# Substitutions in a nanobody against a HicB family antitoxin

The target was a type II toxin-antitoxin system HicB family antitoxin from a Chloroflexota bacterium.

Target sequence: MKRSLDDYLSLRYEFHVIPDPDGLPAYVVLFPDLPGCLTQVERLDEVIPMAEDVRRLWLETAYEQGLEIPLPGSQAAAQLAST

Starting nanobody, numbered sequentially along the chain: QVQLQESGGGLVQAGGSLRLSCAASGGDVIIFFMAWFRQAPGKAREFAAGIHTVRGTTDYEDSVKGRFTISRDNAKNTMYLQMNSLKPEDTAVYYCAASSRVALSNPSDESEYEYWGKGTQVTVSS

In silico complex, binder last:
């Protein structure tokens, strides 16, 4: 039985907050398990709301299009295996 | 891998109209942004119009606002550029571009787009 959209929306995907080395925009917010799911913010207090916004948009769109959605930790496990 | 194919270019008299199409195919990634860039003879390539494929929001370079309309048919995975009131300065190779990023810092910056078509020539005669 495949997971529902609500099941995916309930999964806990890690995200990384990376300072921009060039100083603009100030931070990159990135979901390593969700390819293309990233955004850029100016202030640290924008991180959580923007991370939630792009995560939800990515998952909803992938689900609607019938694409395979990676599980949390899938990219981290693949990275460890390659090193 | 995502492939982009432009069509609809050609020769048209000033004041005329053309409709460009860009069909996206292949790939197992989500395309969140599509855009048209253009390169006139002897000039740098510049942004013309862009669209967010899910939110439907659009953006236009100032010189084409009110004359060009970008749209997308999600069922056909195809983007369109309706170009009305064409001027000789609109003469250029028009490129379709696409991005798999869910959000862009600057939708008019070509470095934000990962996938590119080969371009289609638009020539507007006086």
């Amino acid at each position: 039985m495949k997971r529902s959209l609500d099941d995916y929306l309930s999964l806990r995907y890690e995200f990384h907050v990376i300072p921009d080395p060039d100083g603009l925009p100030a931070y990159v917010v990135l979901f390593p398990d969700l390819p293309g799911c990233l955004t850029q913010v100016e202030r640290l207090d924008e991180v959580i709301p923007m991370a939630e916004d792009v995560r939800r948009l990515w998952l909803e769109t992938a689900y609607e299009q019938g694409l395979e959605i990676p599980l949390p930790g899938s990219q981290a496990a693949a990275q460890l295996a390659s090193t | 891998q995502v492939q982009l194919q432009e069509s609809g270019g050609g020769l048209v008299q000033a004041g005329g109209s053309l409709r460009l199409s860009c069909a996206a195919s292949g790939g197992d990634v989500i395309i969140f942004f599509m855009a048209w860039f253009r390169q006139a003879p002897g000039k740098a390539r510049e942004f013309a119009a862009g669209i967010h494929t899910v939110r439907g929001t659009t953006d236009y370079e100032d010189s084409v606002k009110g004359r060009f309309t970008i749209s997308r048919d999600n069922a056909k995975n195809t983007m369109y550029l309706q170009m009305n009131s064409l001027k000789p300065e609109d003469t250029a190779v028009y490129y379709c571009a696409a991005s798999s990023r869910v959000a862009l810092s600057n939708p008019s910056d070509e470095s934000e787009y990962e996938y590119w078509g080969k371009g289609t020539q638009v020539t507007v005669s006086s």

All structures and binding effects described here were predicted by computation, and none was measured.

## I30V

The nanobody's I30, in CDR1, rested against target W58, T61, A62 and L67. Shortening it to valine left predicted binding about the same, and the starting design remained the baseline. V30 lost W58 but kept the other contacts, suggesting that a slightly smaller branched hydrophobe could cover this patch adequately.

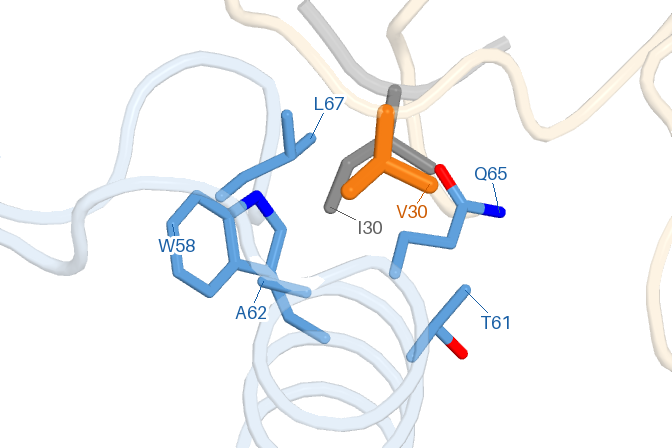
I30V beside target W58, T61, A62 and L67, with the old side chain gray, the new one orange and target residues blue. Throughout, dashed lines are the polar contacts of just the one model drawn; a bond that most other predictions lack is treated as absent in the text.

## I30Q and S100H

This variant put glutamine on the same patch and histidine in place of CDR3's S100, which only grazed target G36. It was a far poorer predicted binder. No reliable complex emerged, so a polar amide on a greasy surface and crowding at position 100 both remained possible causes.

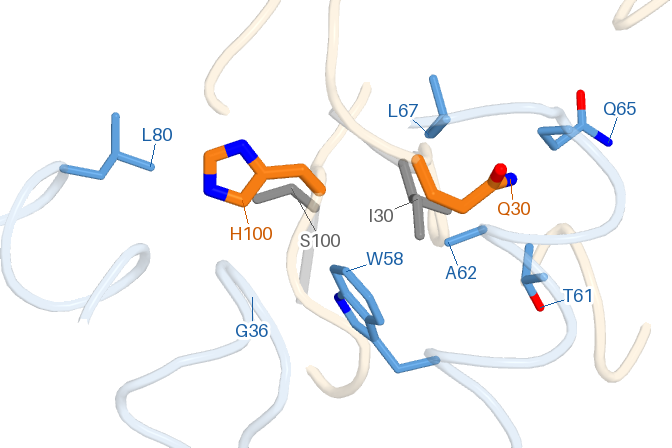
I30Q and S100H with target G36, W58, T61 and L67.

## S105W

S105 in CDR3 hydrogen-bonded to target Q40. Replacing it with tryptophan was computed to be favorable, and this variant became the baseline. W105 held Q40 through a backbone hydrogen bond and lay against target P25, Q40 and E42. The broad indole probably helped by covering surface that serine could not reach.

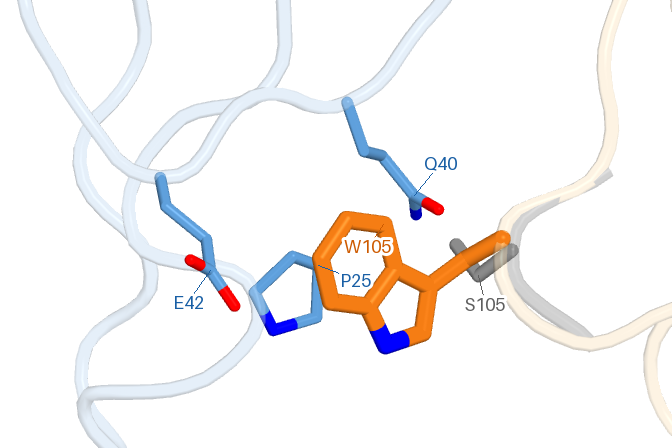
S105W with target P25, Q40 and E42.

## F32Y, S100L and A103Y

Before these substitutions, the binder's F32 touched target L57, W58 and T61, S100 brushed G36, and A103 sat against T39. The combination was computed to be strongly unfavorable.

Y103 reached target M50 and V54 and hydrogen-bonded to D53, but Y32 lost L57, binder V102 lost C37, and L100 only skimmed G36 and L80. The added bulk may have unseated existing contacts, though no single substitution could be blamed.

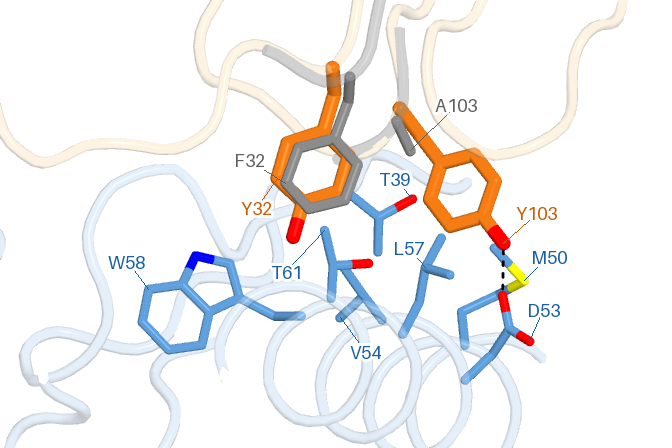
A103Y and F32Y with target T39, M50, D53, L57 and W58.

## R101K and A103S

In CDR3, R101 and A103 lay along a target strand, against L38 and T39 respectively. The variant with lysine and serine there was a better predicted binder, and both substitutions joined W105 in the baseline.

K101 kept L38, while S103 kept T39 and added backbone and side-chain hydrogen bonding to Q40. Binder W105 gained target L24, and V102 traded C37 and L57 for W58. The bonding to Q40 offered a plausible explanation, although the serine was not tested alone.

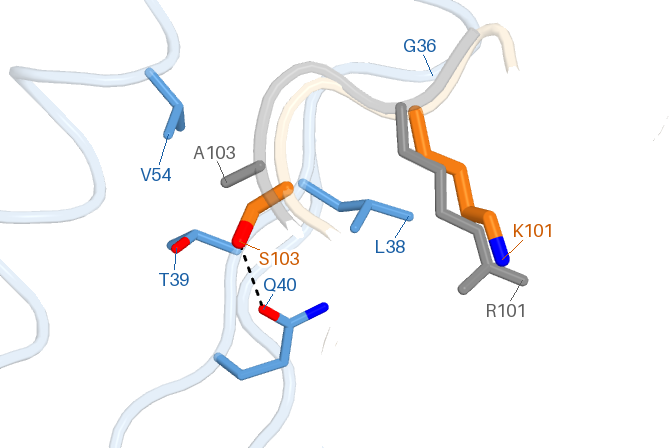
R101K and A103S with target L38, T39 and Q40.

## F32R and S100Y

Arginine replaced F32, which covered L57, W58 and T61 on the target helix, and tyrosine replaced S100, at the fringe of target P35 and G36. The result was a much poorer predicted binder that could not be placed with confidence. Burying a charge against the helix may have been costly, as may fitting a ring at position 100.

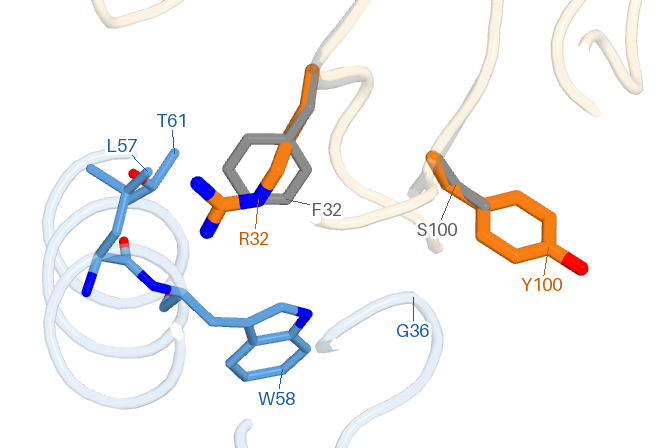
F32R and S100Y laid onto the baseline pose, with target G36, L57, W58 and T61.

## S103A and W105F

The binder's S103 touched target T39 and bonded to Q40, while W105 covered L24, P25 and Q40. Changing them to alanine and phenylalanine was computed to be highly unfavorable. A103 retained only T39, F105 lost L24, and binder V102 exchanged W58 for C37, L38 and L57. Losing the Q40 hydrogen bonds together with some aromatic coverage probably loosened this end of CDR3.

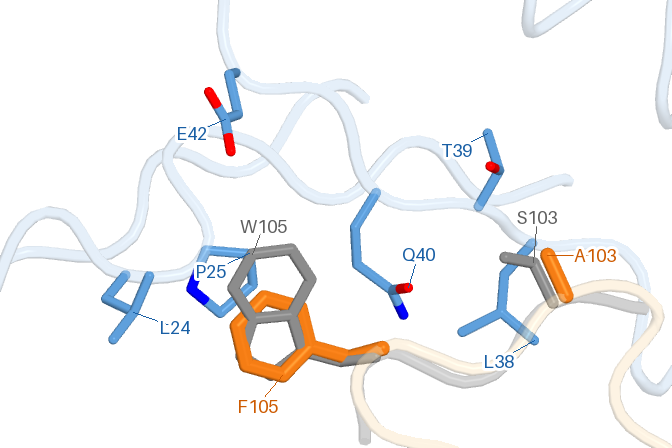
S103A and W105F with target L24, P25, T39 and Q40.

## F32L and S103T

Here leucine replaced the F32 ring on target L57, W58 and T61, and threonine replaced S103 beside T39 and Q40. Conservative as both looked, the variant was a far poorer predicted binder. With no dependable pose, contacts could not explain why. Leucine lacks a flat aromatic face, and threonine's extra methyl might have crowded the strand.

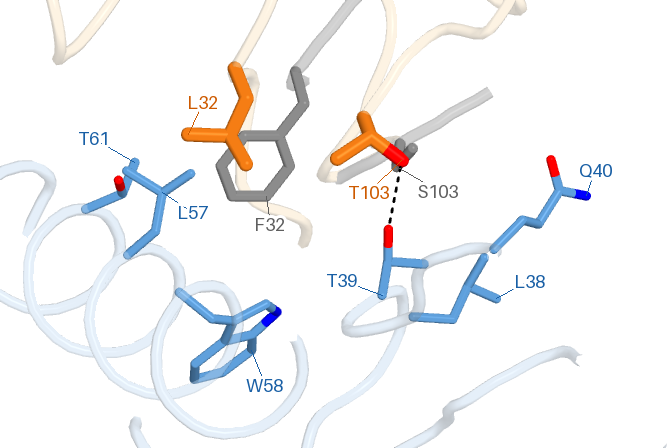
F32L and S103T with target T39, Q40, L57, W58 and T61.

## V102G

The binder's V102 formed a backbone-to-backbone hydrogen bond with target G36 and nestled against target V54 and W58. Removing its side chain was computed to be very unfavorable.

G102 lost that bond and made only glancing contacts. Binder S103 also lost its backbone bond to Q40 and W105 lost L24, although H52 gained L57. This single substitution suggested that position 102 anchored the loop, with glycine both leaving a gap and adding flexibility.

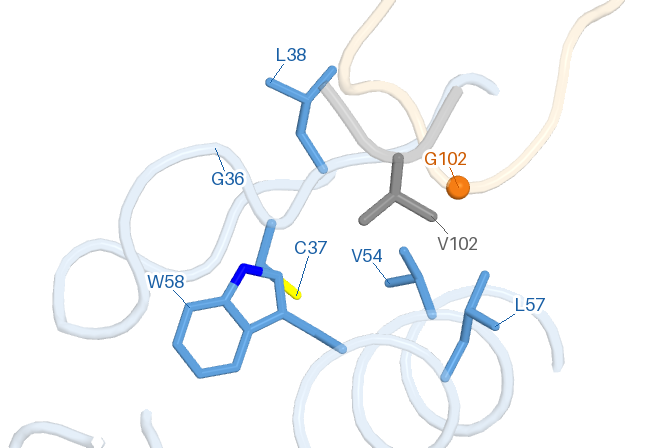
V102G with target G36, L38, V54, L57 and W58.

## R55K

In CDR2, the binder's R55 formed a salt bridge with target D53 and leaned on L57. Lysine made the variant a poorer predicted binder. K55 lost the bridge and scarcely reached L57. Positive charge alone was apparently insufficient, perhaps because pairing with D53 needed arginine's longer reach and broad guanidinium group.

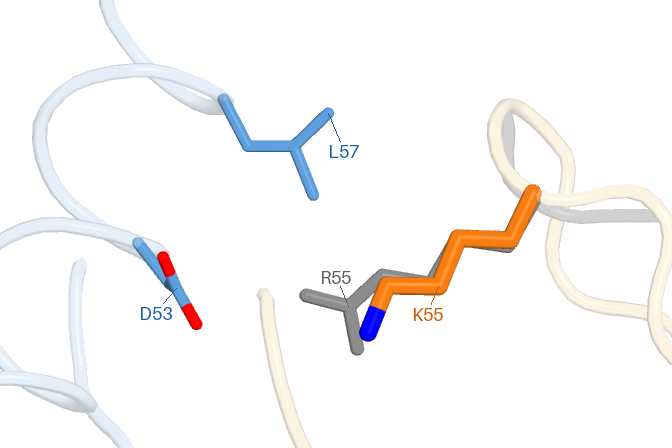
R55K with target D53 and L57.

## I30F, R55I and V102M

These substitutions spanned the CDRs: I30 on the target's W58 and L67 patch, R55 paired with D53, and V102 against target G36, V54 and W58. Together they were computed to be strongly unfavorable, and the binding pose was uncertain. Isoleucine could not form the salt bridge, and the larger phenylalanine and methionine may have fitted poorly.

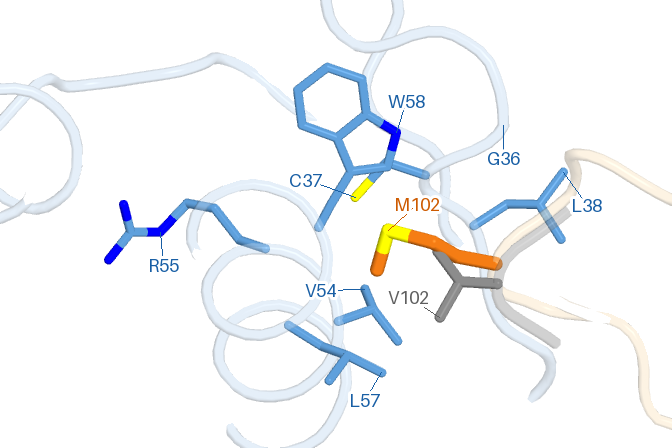
V102M laid onto the baseline pose, with target G36, C37, V54, L57 and W58.

## V102P and S103A

The binder's V102 and S103 hydrogen-bonded to target G36 and Q40 respectively. With proline and alanine in their places, the variant was a poorer predicted binder. P102 contacted target C37, V54 and L57, and A103 made a backbone bond to T39, but the bonds to G36 and Q40 disappeared. Proline has no backbone NH to donate, and its nonpolar contacts apparently did not make up for the lost bonding.

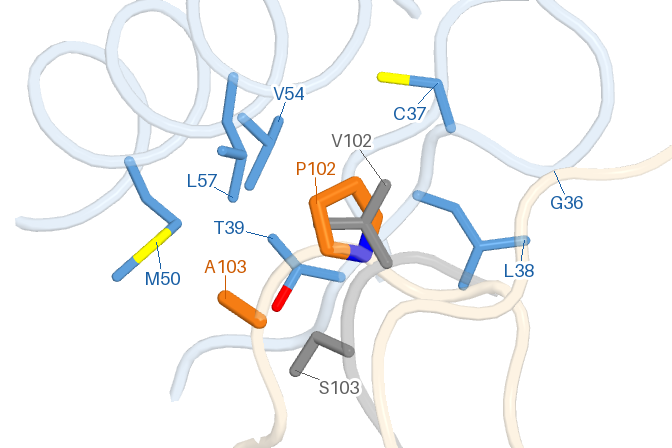
V102P and S103A with target G36, C37, T39, V54 and L57.

## V29L and S103K

V29 in CDR1 had only marginal contact with target L67, whereas S103 engaged T39 and Q40. Substituting leucine and lysine gave a much poorer predicted binder.

L29 reached target P35, K103 formed a salt bridge with D53 and touched target V54, and binder V102 gained C37 and L57. However, position 103 gave up T39 and Q40, binder F32 and V54 both lost L57, and W105 lost L24. The new charge pair seemed a poor trade for those contacts.

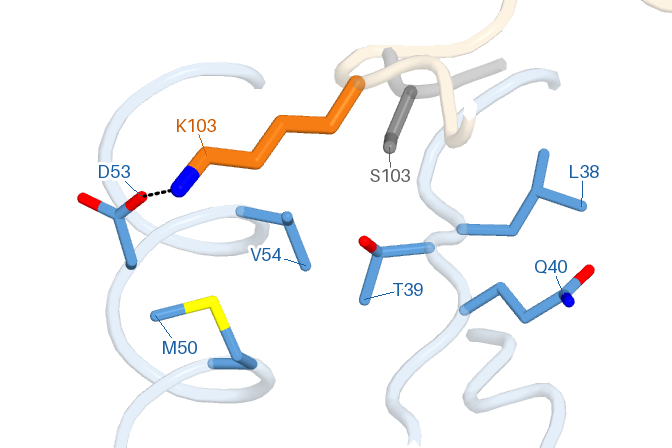
S103K with target T39, Q40, D53 and V54.

## I30W, S100G and S103R

In the baseline, I30 covered target W58, T61, A62 and L67, S100 lightly met P35 and G36, and S103 bonded to Q40. This set was computed to be highly unfavorable.

The pose shifted, with W30 exchanging T61 and A62 for P35 and E68, while G100 stayed peripheral. R103 bridged to D53 and abandoned Q40. As in the K103 variant, binder F32 and V54 lost L57 and W105 lost L24, hinting that a long cation here pulled the interface out of register.

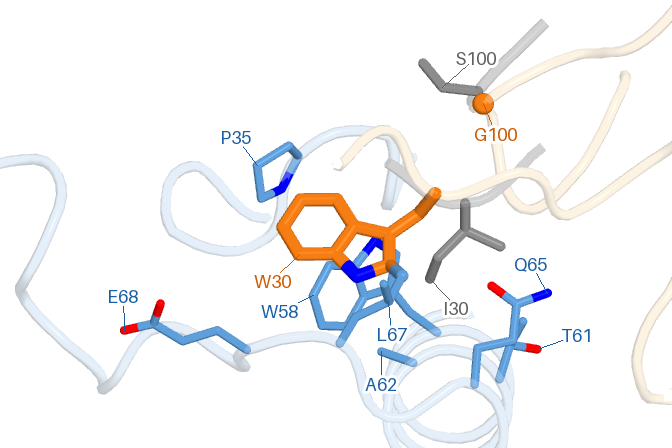
I30W and S100G with target P35, W58, T61, L67 and E68.

## S100A, V102T and W105Y

Within CDR3, S100 grazed target P35 and G36, V102 engaged target G36, V54 and W58, and W105 covered L24, P25 and Q40. Alanine, threonine and tyrosine together produced a better predicted binder, which became the baseline.

T102 kept valine's contacts, added hydrogen bonds to the backbone of G36 and L38, and also touched C37 and L57. Y105 preserved tryptophan's contacts, A100 remained marginal, and binder H52 gained L57. Threonine offers a hydroxyl within a valine-like shape, which plausibly suited a hydrophobic site edged by exposed backbone, but its contribution was not isolated.

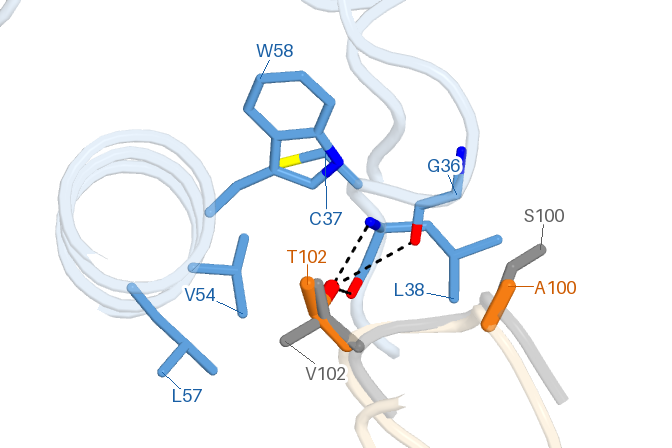
V102T and S100A with target G36, C37, L38, V54, L57 and W58.

## D28Q, F32L and K101P

The binder's D28 hardly reached target L67, F32 lay on L57, W58 and T61, and K101 rested on L38. Replacing them was computed to be very unfavorable and left no trustworthy pose. The earlier F32L variant had fared similarly, casting suspicion on the loss of the ring, though proline could also have distorted CDR3.

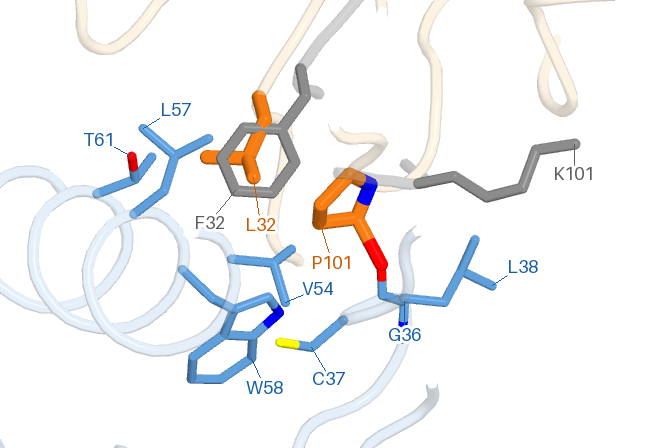
F32L and K101P with target L38, L57, W58 and T61.

## V29I

Isoleucine replaced the binder's V29, at the edge of target L67. The substitution was computed to be roughly neutral and was not kept. I29 still only brushed L67, so the extra carbon probably found little to cover.

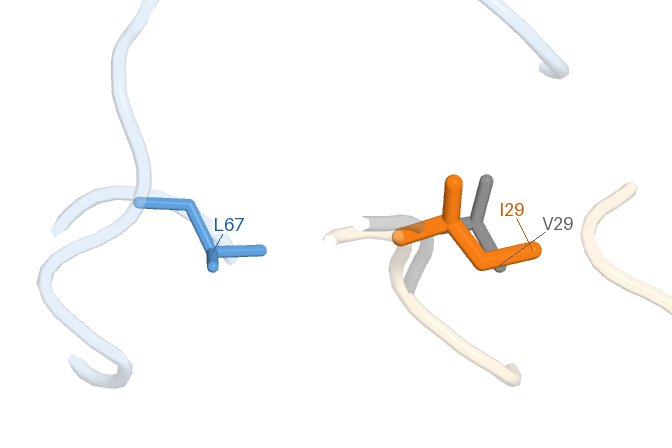
V29I with target L67.

## The best design and what the predictions favored

The best design carried S100A, R101K, V102T, A103S and S105Y. It was a far better predicted binder than the start, with a confidently modelled interface.

Final sequence: QVQLQESGGGLVQAGGSLRLSCAASGGDVIIFFMAWFRQAPGKAREFAAGIHTVRGTTDYEDSVKGRFTISRDNAKNTMYLQMNSLKPEDTAVYYCAASAKTSLYNPSDESEYEYWGKGTQVTVSS

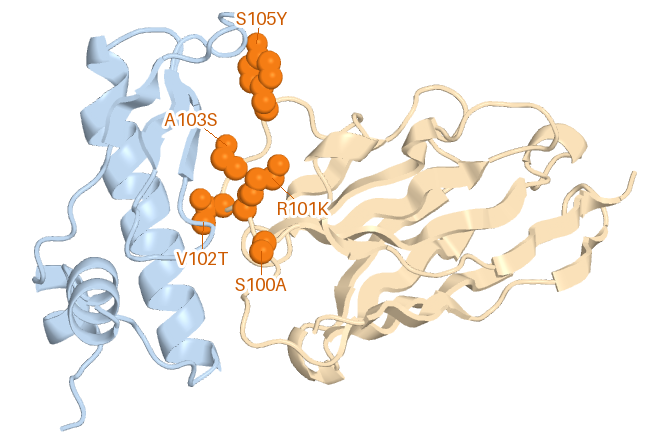
The final complex, with the target pale blue, the binder pale orange and side chains that differ from the start as orange spheres.

Against the target's helical face, the predictions favored a branched hydrophobe at binder position 30, phenylalanine at 32, and arginine at 55 to pair with D53, with binder H52 and V54 resting on L57. In CDR3, they favored lysine at 101 against L38, threonine at 102 to combine packing with bonds to the G36 and L38 backbone, and serine at 103 to bond with Q40. Tyrosine or tryptophan at 105 covered L24 and P25, and position 100 did best as alanine or serine.

The clearest things to avoid were glycine at 102 and lysine at 55, each tested alone. Combined substitutions also argued, less directly, against replacing F32, putting glutamine or an aromatic at 30, or adding bulk at 100 or 103. Even a new salt bridge did not improve predicted binding when it came with the loss of the Q40 bonds and established contacts on the helix.